We start with a small protein of 92 residues and the surface it is meant to hold. The target is a DUF6527 family protein from Alphaproteobacteria.

Target sequence: MKFTPVFRSILVSLRLVSRPDLTVRRAVEQPASKDLVGGEIVIVGEKTQLKWAVLKCPGGCGNIMRLPLRDRASPRWSVTADWLGRATATPSVHQKNACRAHYWIKRGRVVWCEDSWCGPSNGTHA

Starting design: MKAIVKISIFSRGEVKIKTINIKAENMDEIIDEIFKEFDKIFDEIDDPDLRLEAIIYMDDGRIYYLDDANKLALLDKKGNILEYVLPIEADQ

Backbone model:
Amino acid sequence: MKFTPVFRSILVSLRLVSRPDLTVRRAVEQPASKDLVGGEIVIVGEKTQLKWAVLKCPGGCGNIMRLPLRDRASPRWSVTADWLGRATATPSVHQKNACRAHYWIKRGRVVWCEDSWCGPSNGTHA
Amino acid sequence: MKAIVKISIFSRGEVKIKTINIKAENMDEIIDEIFKEFDKIFDEIDDPDLRLEAIIYMDDGRIYYLDDANKLALLDKKGNILEYVLPIEADQ
């Protein structure tokens, strides 16, 4: 696991895989908001007791998304990482105000929904 | 800035209130501290149906609601929702 970011970077530099939009970092405690970086999704909790997935909104509005991962949370998300640390989240994330980002996270890619106000296919509203 | 935060802990048909005081530079840091407290409570209470909510009384008079699904709302003094600040939904 600790070699995944280095190995991924090598493969990207060799053009064997595309650079992902979102990669997973694991933490046992909530990250400080000031330490969050774009392109990173932080999985908070122990392997048997995941609590939160924390990321900056990929639409660029600056909002911090804290998605509950606990089994009985409502709403609830499931976030996994593949062998290169590329995130997949289910279901989609829909921010209902601000930049109104609506997207899936699939294999490290942010896949924008048609009704999203931001993203390549829909443009960004001021 | 300072906030008084009243956390409602819903477990097994009961409600317990925990009050914490936070001194921080901005709202993001206040929310960070609340989520740290939520993490601690989830670790302490073994209940799969545990729910947490917080009412945040800011030193400038603003009142916010925050829950464990990261729904943040501005409230009036009567407790009515004036504005959802961070409404996030899970869409299929």
């Amino acid at each position: 696991m600790k070699f995944t970011p280095v190995f991924r970077s090598i493969l990207v530099s060799l053009r064997l895989v595309s650079r992902p939009d979102l990669t997973v970092r694991r933490a046992v405690e909530q990250p400080a908001s000031k330490d969050l970086v774009g392109g990173e999704i932080v999985i908070v909790g122990e392997k048997t007791q995941l609590k939160w997935a924390v990321l900056k909104c990929p639409g660029g509005c600056g909002n911090i998304m804290r998605l509950p991962l606990r089994d009985r949370a409502s709403p609830r998300w499931s976030v996994t990482a593949d062998w290169l640390g590329r995130a997949t989240a289910t279901p989609s994330v829909h921010q209902k105000n601000a930049c109104r980002a609506h997207y899936w996270i699939k294999r490290g890619r942010v896949v924008w929904c048609e009704d999203s106000w931001c993203g390549p296919s829909n443009g960004t509203h001021a | 800035m300072k906030a008084i935060v009243k956390i409602s802990i819903f477990s097994r048909g009961e409600v317990k209130i925990k009050t914490i005081n936070i001194k921080a530079e901005n709202m993001d840091e206040i929310i960070d501290e609340i989520f740290k407290e939520f993490d601690k409570i989830f670790d302490e209470i073994d209940d799969p149906d545990l729910r947490l909510e917080a009412i945040i009384y800011m030193d400038d008079g603003r009142i916010y609601y925050l829950d464990d699904a990261n729904k943040l709302a501005l409230l009036d003094k009567k407790g009515n929702i004036l504005e959802y600040v961070l409404p996030i939904e899970a869409d299929q």

How does this binder sit? Two main elements do the work. Its first helix lays Asp32, Phe35, Asp39, Phe42 and Asp43 against the target, near the target's Gln30, Ser33, Lys51, Trp52, Arg66 and Arg70. Its last strand, running through residues 85 to 91, lines up beside the target's strand at Ser92 to Asn97, with backbone hydrogen bonds between them. Loops fill in the rest: Asp49 forms a salt bridge with the target's Arg72, and Asp68 forms one with the target's Arg70. Notice the charges. This part of the target is rich in arginine and lysine, and the binder brings many acidic residues to it.

Structures and outcomes here are both computed, not measured: what each edit does is inferred from how favorably a structure prediction model rates the interface. Each variant is compared with the current lead, the best design so far, which at first is the starting design.

Try to answer each question before reading on.

## Variant 1: F35K

Give me a call on F35K, in the middle of the first helix, where an aromatic ring gives way to a positively charged chain: keep, cut, or indifferent?

Result: Cut; predicted binding worsens by a large margin, and the lead is unchanged. Phe35 packs against the target's Gln30, Trp52 and Arg66. With Lys35 the model no longer places the binder reliably, so there are no new contacts to interpret. A likely reason is that lysine gives up the hydrophobic ring and brings a positive charge close to positively charged Arg66.

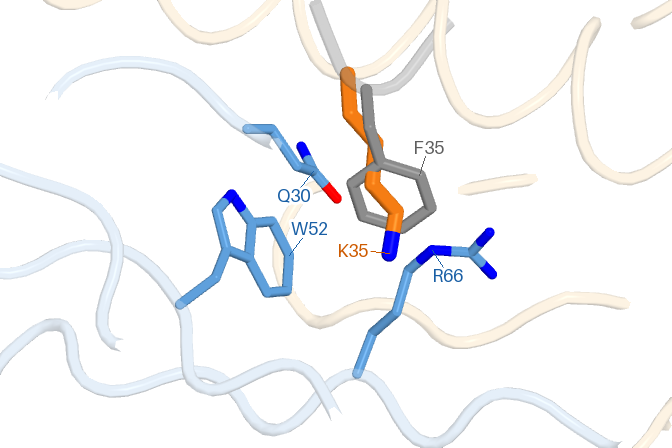
F35K in close-up, with the old side chain in gray, the new one in orange and the target's Gln30, Trp52 and Arg66 in blue. Only one of the repeated predictions is pictured each time, with dashes for its possible hydrogen bonds; the description keeps to bonds found in a majority of the models.

## Variant 2: Y84L

I'm curious whether Y84L, at the start of the last strand, leaves the target bound more firmly than the current lead does. What would you say?

Result: Yes, more firmly, by the model's prediction, and Y84L is carried forward. Tyr84 only grazes the target's Asn97, while Leu84 makes a backbone hydrogen bond to it. Since that bond comes from the backbone, it doesn't show what the leucine side chain itself contributes. Perhaps the smaller side chain lets the strand settle better here.

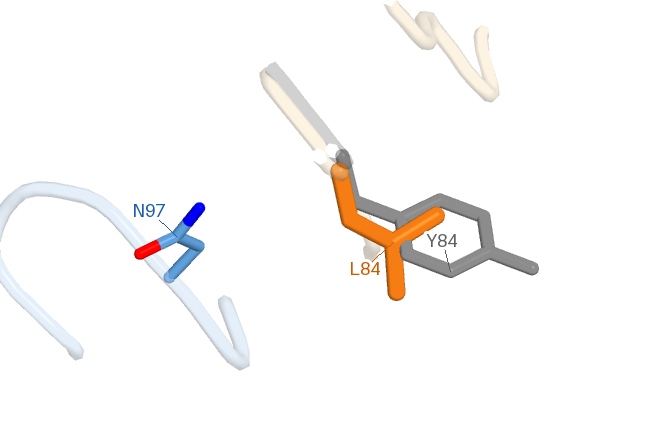
Y84L beside the target's Asn97.

## Variant 3: V85K

If V85K were made, one step further along the same strand, would you call the result a stronger or weaker binder?

Result: Stronger, as predicted, and V85K joins Y84L in the lead. Val85 has only a slight contact with the target's Asn97; Lys85 makes a backbone hydrogen bond to that residue. Next door, the binder's Leu86 loses its packing on the target's Gln95, so the gain comes with a small cost. No contact is seen for the lysine's charge, so why lysine in particular helps remains open.

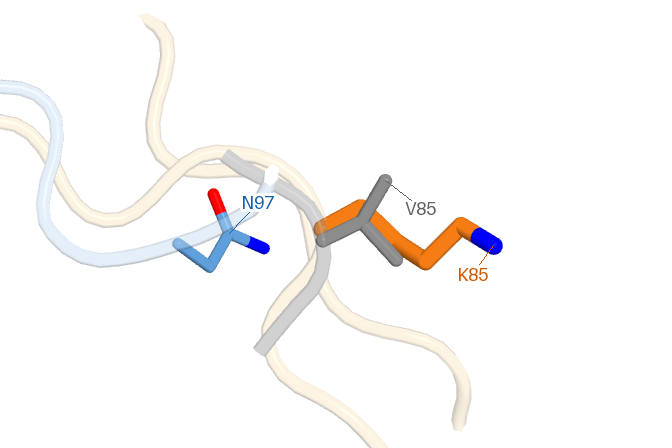
V85K beside the target's Asn97.

## Variant 4: R62K

Suppose we introduce R62K, on the binder's fourth strand, trading one positive side chain for another. What happens to binding?

Result: Predicted binding stays put, and the lead keeps Arg62. Neither Arg62 nor Lys62 holds a steady contact with the target. The charge is the same and the position lies away from the interface, which probably explains the flat result.

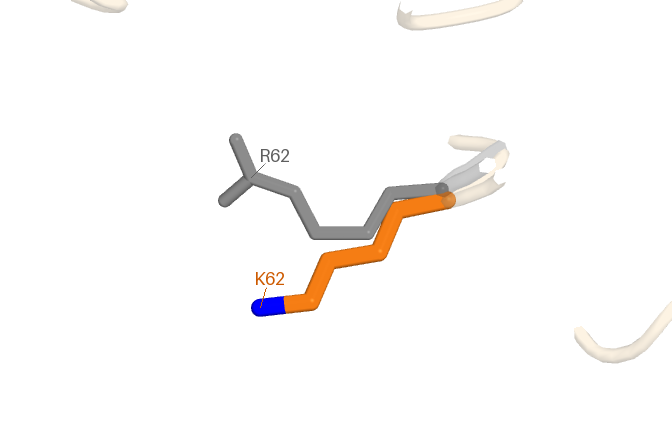
R62K, at a position with no target residue close enough to be drawn.

## Variant 5: F42Y

Can you tell me, is the F42Y variant, near the end of the first helix, better, worse, or the same as the current lead for binding the target?

Result: The same, according to the prediction, so Phe42 stays. Phe42 packs on the target's Trp52 and Arg70. Tyr42 keeps both and adds Lys51. Elsewhere, the binder's Asp47 and Leu50 gain backbone hydrogen bonds to Arg70, while Asp68 loses its salt bridge with that same arginine. Tyrosine keeps the aromatic ring, which may be why so little changes overall.

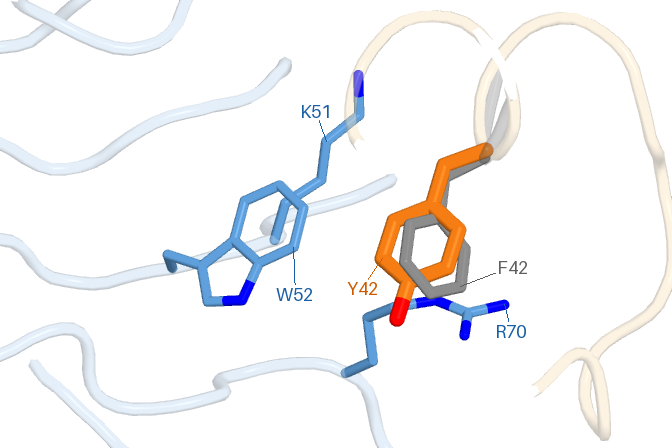
F42Y near the target's Lys51, Trp52 and Arg70.

## Variant 6: F42W

Same position, larger ring. Give me a call on F42W: keep, cut, or indifferent?

Result: Cut; binding is predicted to worsen greatly, and Phe42 remains. Trp42 still packs on the target's Arg70 but loses Trp52. Its helix neighbors shift too: Phe38 stops packing on Trp52, and Asp39 trades its salt bridge with Lys51 and its packing on Trp52 for hydrogen bonds to Gln30 and Trp52. In a loop, Asn70 gains a hydrogen bond to the backbone of Arg66. Tryptophan is bulkier than phenylalanine or tyrosine, so it may simply be too large for this spot.

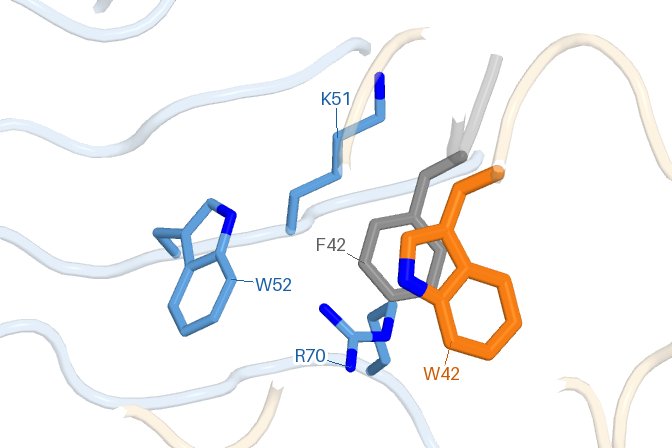
F42W near the target's Lys51, Trp52 and Arg70.

## Variant 7: D91A

Now to the far end of the last strand. I'd appreciate your insight: does D91A, which strips away a carboxylate, leave the target bound more firmly than the current lead does?

Result: No, less firmly, the model predicts, and Asp91 stays. Asp91 makes backbone hydrogen bonds with the target's Ser92, and its side chain hydrogen-bonds to His94 and packs on His94 and His102. Ala91 keeps the backbone bonds and loses the histidine contacts. That points to the polar, acidic side chain as the part that matters here.

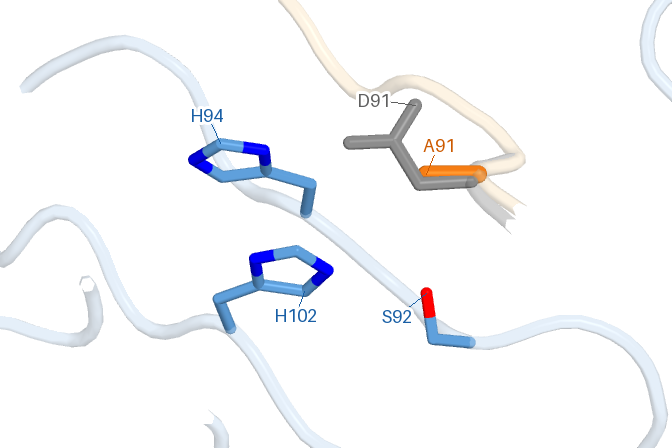
D91A near the target's Ser92, His94 and His102.

## Variant 8: A69G

If A69G were made, removing a single methyl group from a loop, would you call the result a stronger or weaker binder?

Result: Weaker, by prediction, and Ala69 is retained. Ala69 packs on the target's Pro68, whereas Gly69 makes only slight contact with Pro68, Ser74 and Pro75. The helix also rearranges: Phe38 leaves Trp52, and Asp39 gives up Lys51 and its packing on Trp52 for a hydrogen bond to Trp52. Asn70 gains a hydrogen bond to the backbone of Arg66. Losing the methyl group's small nonpolar contact, in a loop that glycine makes more flexible, is a plausible cause.

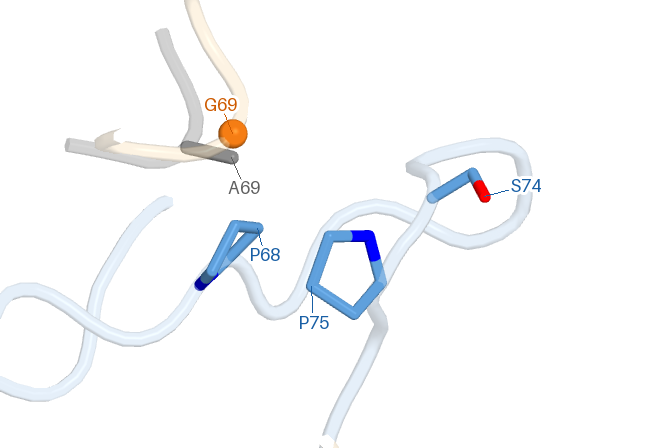
A69G near the target's Pro68, Ser74 and Pro75.

## Variant 9: Q92I

Next, the binder's last residue. Suppose we introduce Q92I, swapping a polar side chain for a greasy one. What happens to binding?

Result: Binding is predicted to decrease, so Gln92 stays. At the site itself little changes: Gln92 lightly touches the target's Pro91, Ser92 and Trp104, and Ile92 lightly touches Pro91 and Trp104. The clearer losses are farther off, where Pro48 no longer packs on Arg72, Asp68 loses a backbone hydrogen bond to Trp52, and Ala69 no longer packs on Pro68. The contacts don't show why an edit at the tail would cause this.

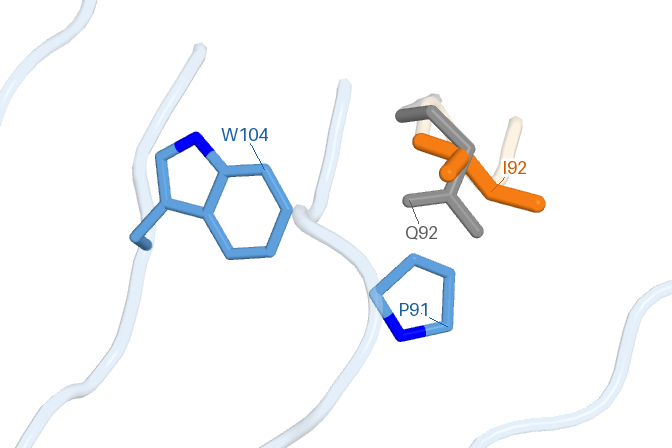
Q92I near the target's Pro91 and Trp104.

## Variant 10: P87K

Can you tell me, is the P87K variant, in the middle of the last strand, better, worse, or the same as the current lead for binding the target?

Result: Better, the model predicts, and the lead now carries Y84L, V85K and P87K. Both Pro87 and Lys87 share a backbone hydrogen bond with the target's Lys96 and pack on it. Pro87 also packs on Asn97, and Lys87 replaces that with a backbone hydrogen bond. Lysine's backbone can hydrogen-bond in ways proline's cannot, which may suit a strand lying beside another strand.

Look at the helix, though. Phe38 and Phe42 lose their packing on Trp52, and Asp39 swaps its salt bridge with Lys51 for hydrogen bonds to Gln30 and Trp52, while Leu86 regains Gln95. Much the same helix shift accompanied F42W, so that shift alone cannot explain why F42W fares so badly.

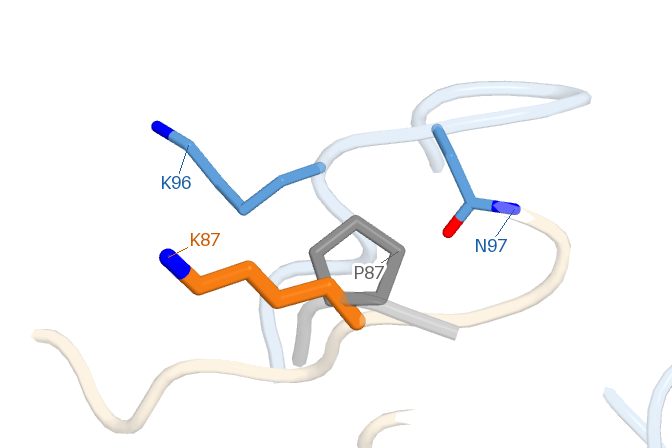
P87K beside the target's Lys96 and Asn97.

## Variant 11: L86N

Give me a call on L86N, between two lysines the lead now carries: keep, cut, or indifferent?

Result: Indifferent; predicted binding is flat, and Leu86 stays. Leu86 packs on the target's Asn63 and Gln95. Asn86 gives up that packing for a hydrogen bond to Asn63. With polar target residues nearby, a polar side chain seems able to make up for the lost packing.

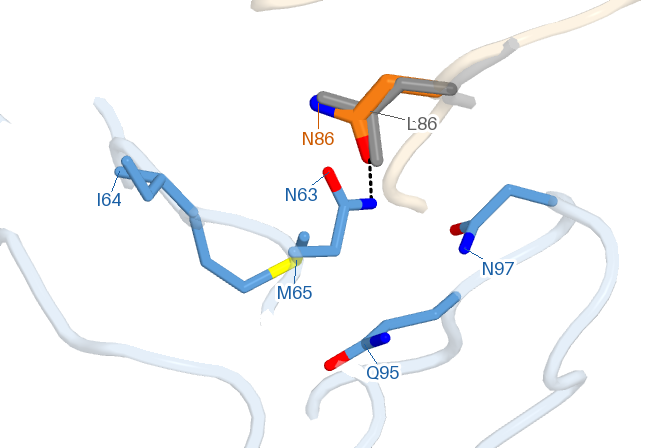
L86N near the target's Asn63, Ile64, Met65, Gln95 and Asn97.

## Variant 12: D49N

I'm curious whether D49N, in the loop after the first helix, leaves the target bound more firmly than the current lead does. The shape is nearly the same, but the charge is gone.

Result: No, just as firmly, in the model's estimate, and Asp49 stays. Its salt bridge with the target's Arg72 becomes a plain hydrogen bond from Asn49 to the same arginine. The charge at this position appears to add little.

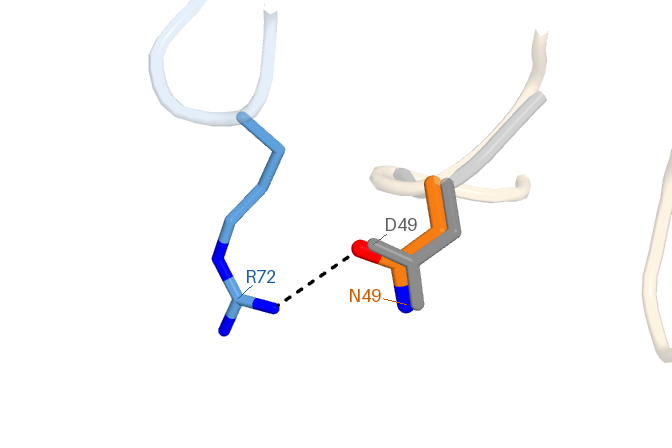
D49N near the target's Arg72.

## Variant 13: D49S

If D49S were made instead, with a much shorter side chain, would you call the result a stronger or weaker binder?

Result: Neither; it is predicted to be comparable to before, and Asp49 remains. Ser49 has no lasting contact with the target, so the link to Arg72 is lost altogether. Taken with D49N, this suggests that the contact is dispensable. A salt bridge in a model is not automatically a source of affinity.

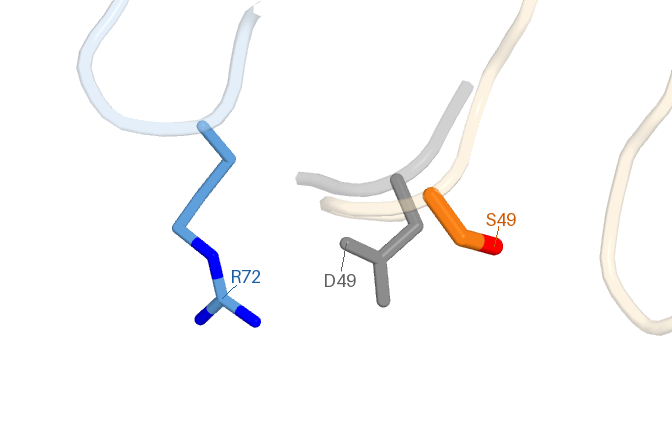
D49S near the target's Arg72.

## Variant 14: F42E

Back to position 42, which faces the target's Arg70. Suppose we introduce F42E, setting a negative charge beside a positive one. What happens to binding?

Result: Binding is expected to decrease, and Phe42 stays. In the current lead Phe42 packs on Arg70; Glu42 forms a salt bridge with it instead. Asp39 also loses its hydrogen bond to Gln30. So the opposite charge finds its partner and the design still fares worse, which suggests that the aromatic ring's packing is worth more here.

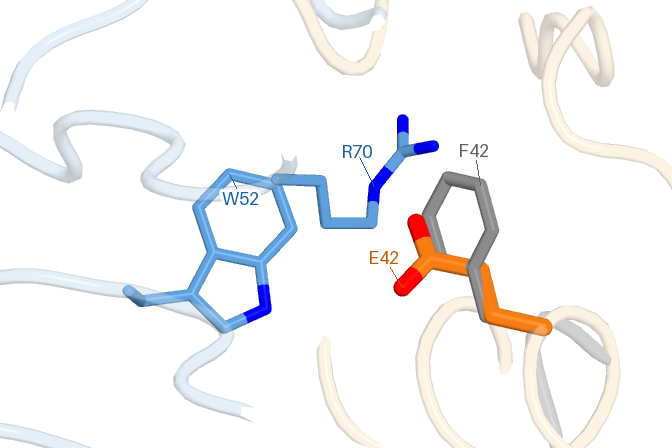
F42E near the target's Trp52 and Arg70.

## Variant 15: F35I

Can you tell me, is the F35I variant better, worse, or the same as the current lead for binding the target? The ring goes, but the side chain stays hydrophobic.

Result: The same, as far as the model can tell, so Phe35 stays. Ile35 packs on the same three target residues as Phe35: Gln30, Trp52 and Arg66. The only listed loss is Asp39's hydrogen bond to Gln30. It seems that a nonpolar side chain can serve here without being aromatic.

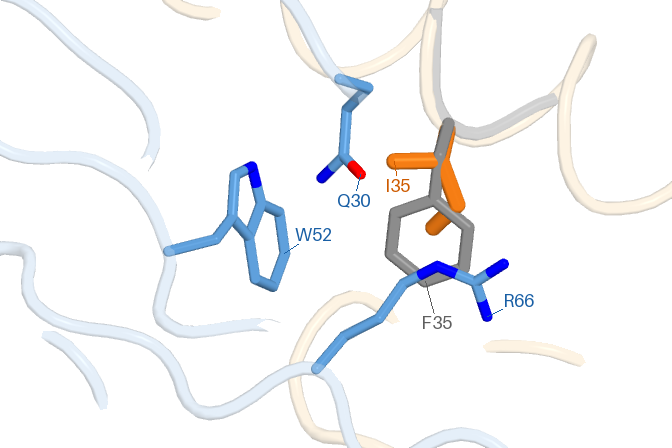
F35I near the target's Gln30, Trp52 and Arg66.

## Variant 16: L86Q

Give me a call on L86Q, a longer polar side chain than the asparagine tried before: keep, cut, or indifferent?

Result: Indifferent; binding is predicted to be flat, and Leu86 stays. Gln86 leaves the target's Asn63 and Gln95, hydrogen-bonds to the backbone of Ile64 and packs on Met65. One set of contacts replaces another, and the two appear to balance.

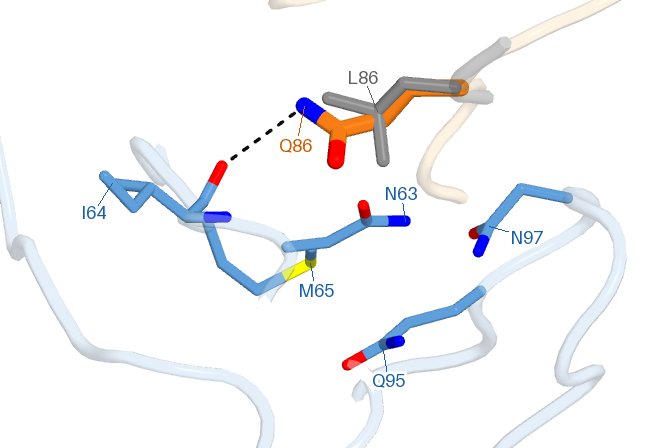
L86Q near the target's Asn63, Ile64, Met65, Gln95 and Asn97.

## Variant 17: D43Y

I'd value your view on D43Y, late in the first helix: does replacing an acid with a large aromatic leave the target bound more firmly than the current lead does?

Result: No, just as firmly, on the model's reckoning, and Asp43 stays. Asp43 forms a salt bridge with the target's Lys51, while Tyr43 finds no lasting contact. As at position 49, a salt bridge vanishes with no predicted penalty, so it probably contributes little.

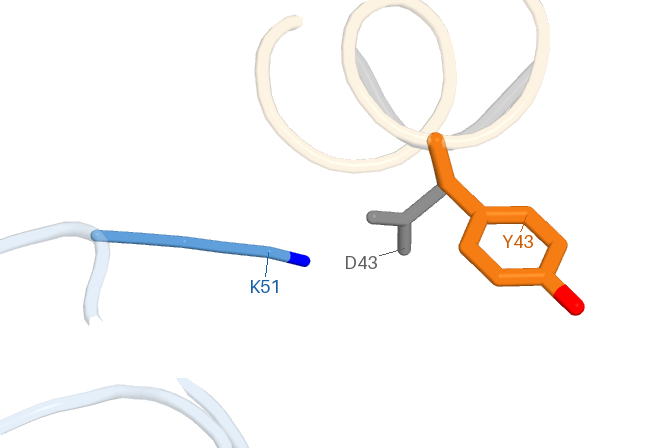
D43Y near the target's Lys51.

## Variant 18: F35Y

If F35Y were made, adding one hydroxyl group to the ring, would you call the result a stronger or weaker binder?

Result: Neither; the prediction is comparable to before, and Phe35 stays. Tyr35 packs on the target's Gln30, Trp52 and Arg66, just as Phe35 does. The ring is kept, and the added hydroxyl makes no listed hydrogen bond, which fits a flat result.

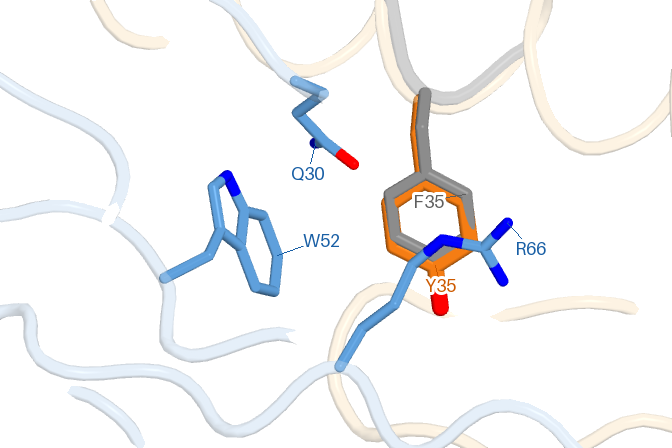
F35Y near the target's Gln30, Trp52 and Arg66.

## Where the design ends up

The best design is the starting one with three edits, Y84L, V85K and P87K, and it is predicted to bind far better than the start. All three lie on the last strand.

Final design: MKAIVKISIFSRGEVKIKTINIKAENMDEIIDEIFKEFDKIFDEIDDPDLRLEAIIYMDDGRIYYLDDANKLALLDKKGNILELKLKIEADQ

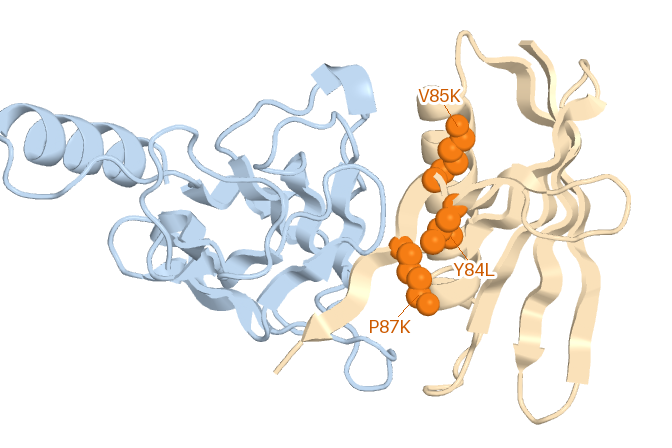
The whole final complex, with the target in pale blue, the binder in pale orange and the side chains that differ from the start as orange spheres.

## What this target wants from a binder

The predictions favor a strand that pairs closely with the target's strand at Ser92 to Asn97. On the binder's side, leucine at 84 and lysines at 85 and 87 each improve on what they replace. All three come with backbone hydrogen bonds to Asn97, though the contacts don't prove that these bonds cause the gains. Position 86 is forgiving: leucine, asparagine and glutamine come out alike.

At the strand's end, keep Asp91, whose side chain reaches the target's histidines. Gln92 is favored over isoleucine, for reasons the contacts leave unclear.

On the helix, position 35 wants an uncharged side chain that can pack on Gln30, Trp52 and Arg66. Phenylalanine, tyrosine and isoleucine all serve; lysine is the one to avoid. Position 42 wants a ring of moderate size: phenylalanine and tyrosine do equally well, while tryptophan and glutamate both cost binding. In the loop, alanine at 69 is favored over glycine.

Finally, don't count salt bridges and assume that each one pays. Those from Asp43 and Asp49 can go without predicted loss, and gaining one at position 42 doesn't rescue the loss of the ring. Asp32 and Glu89 also make salt bridges, to the target's Arg66 and Lys96, but neither was varied, so their worth remains an open question.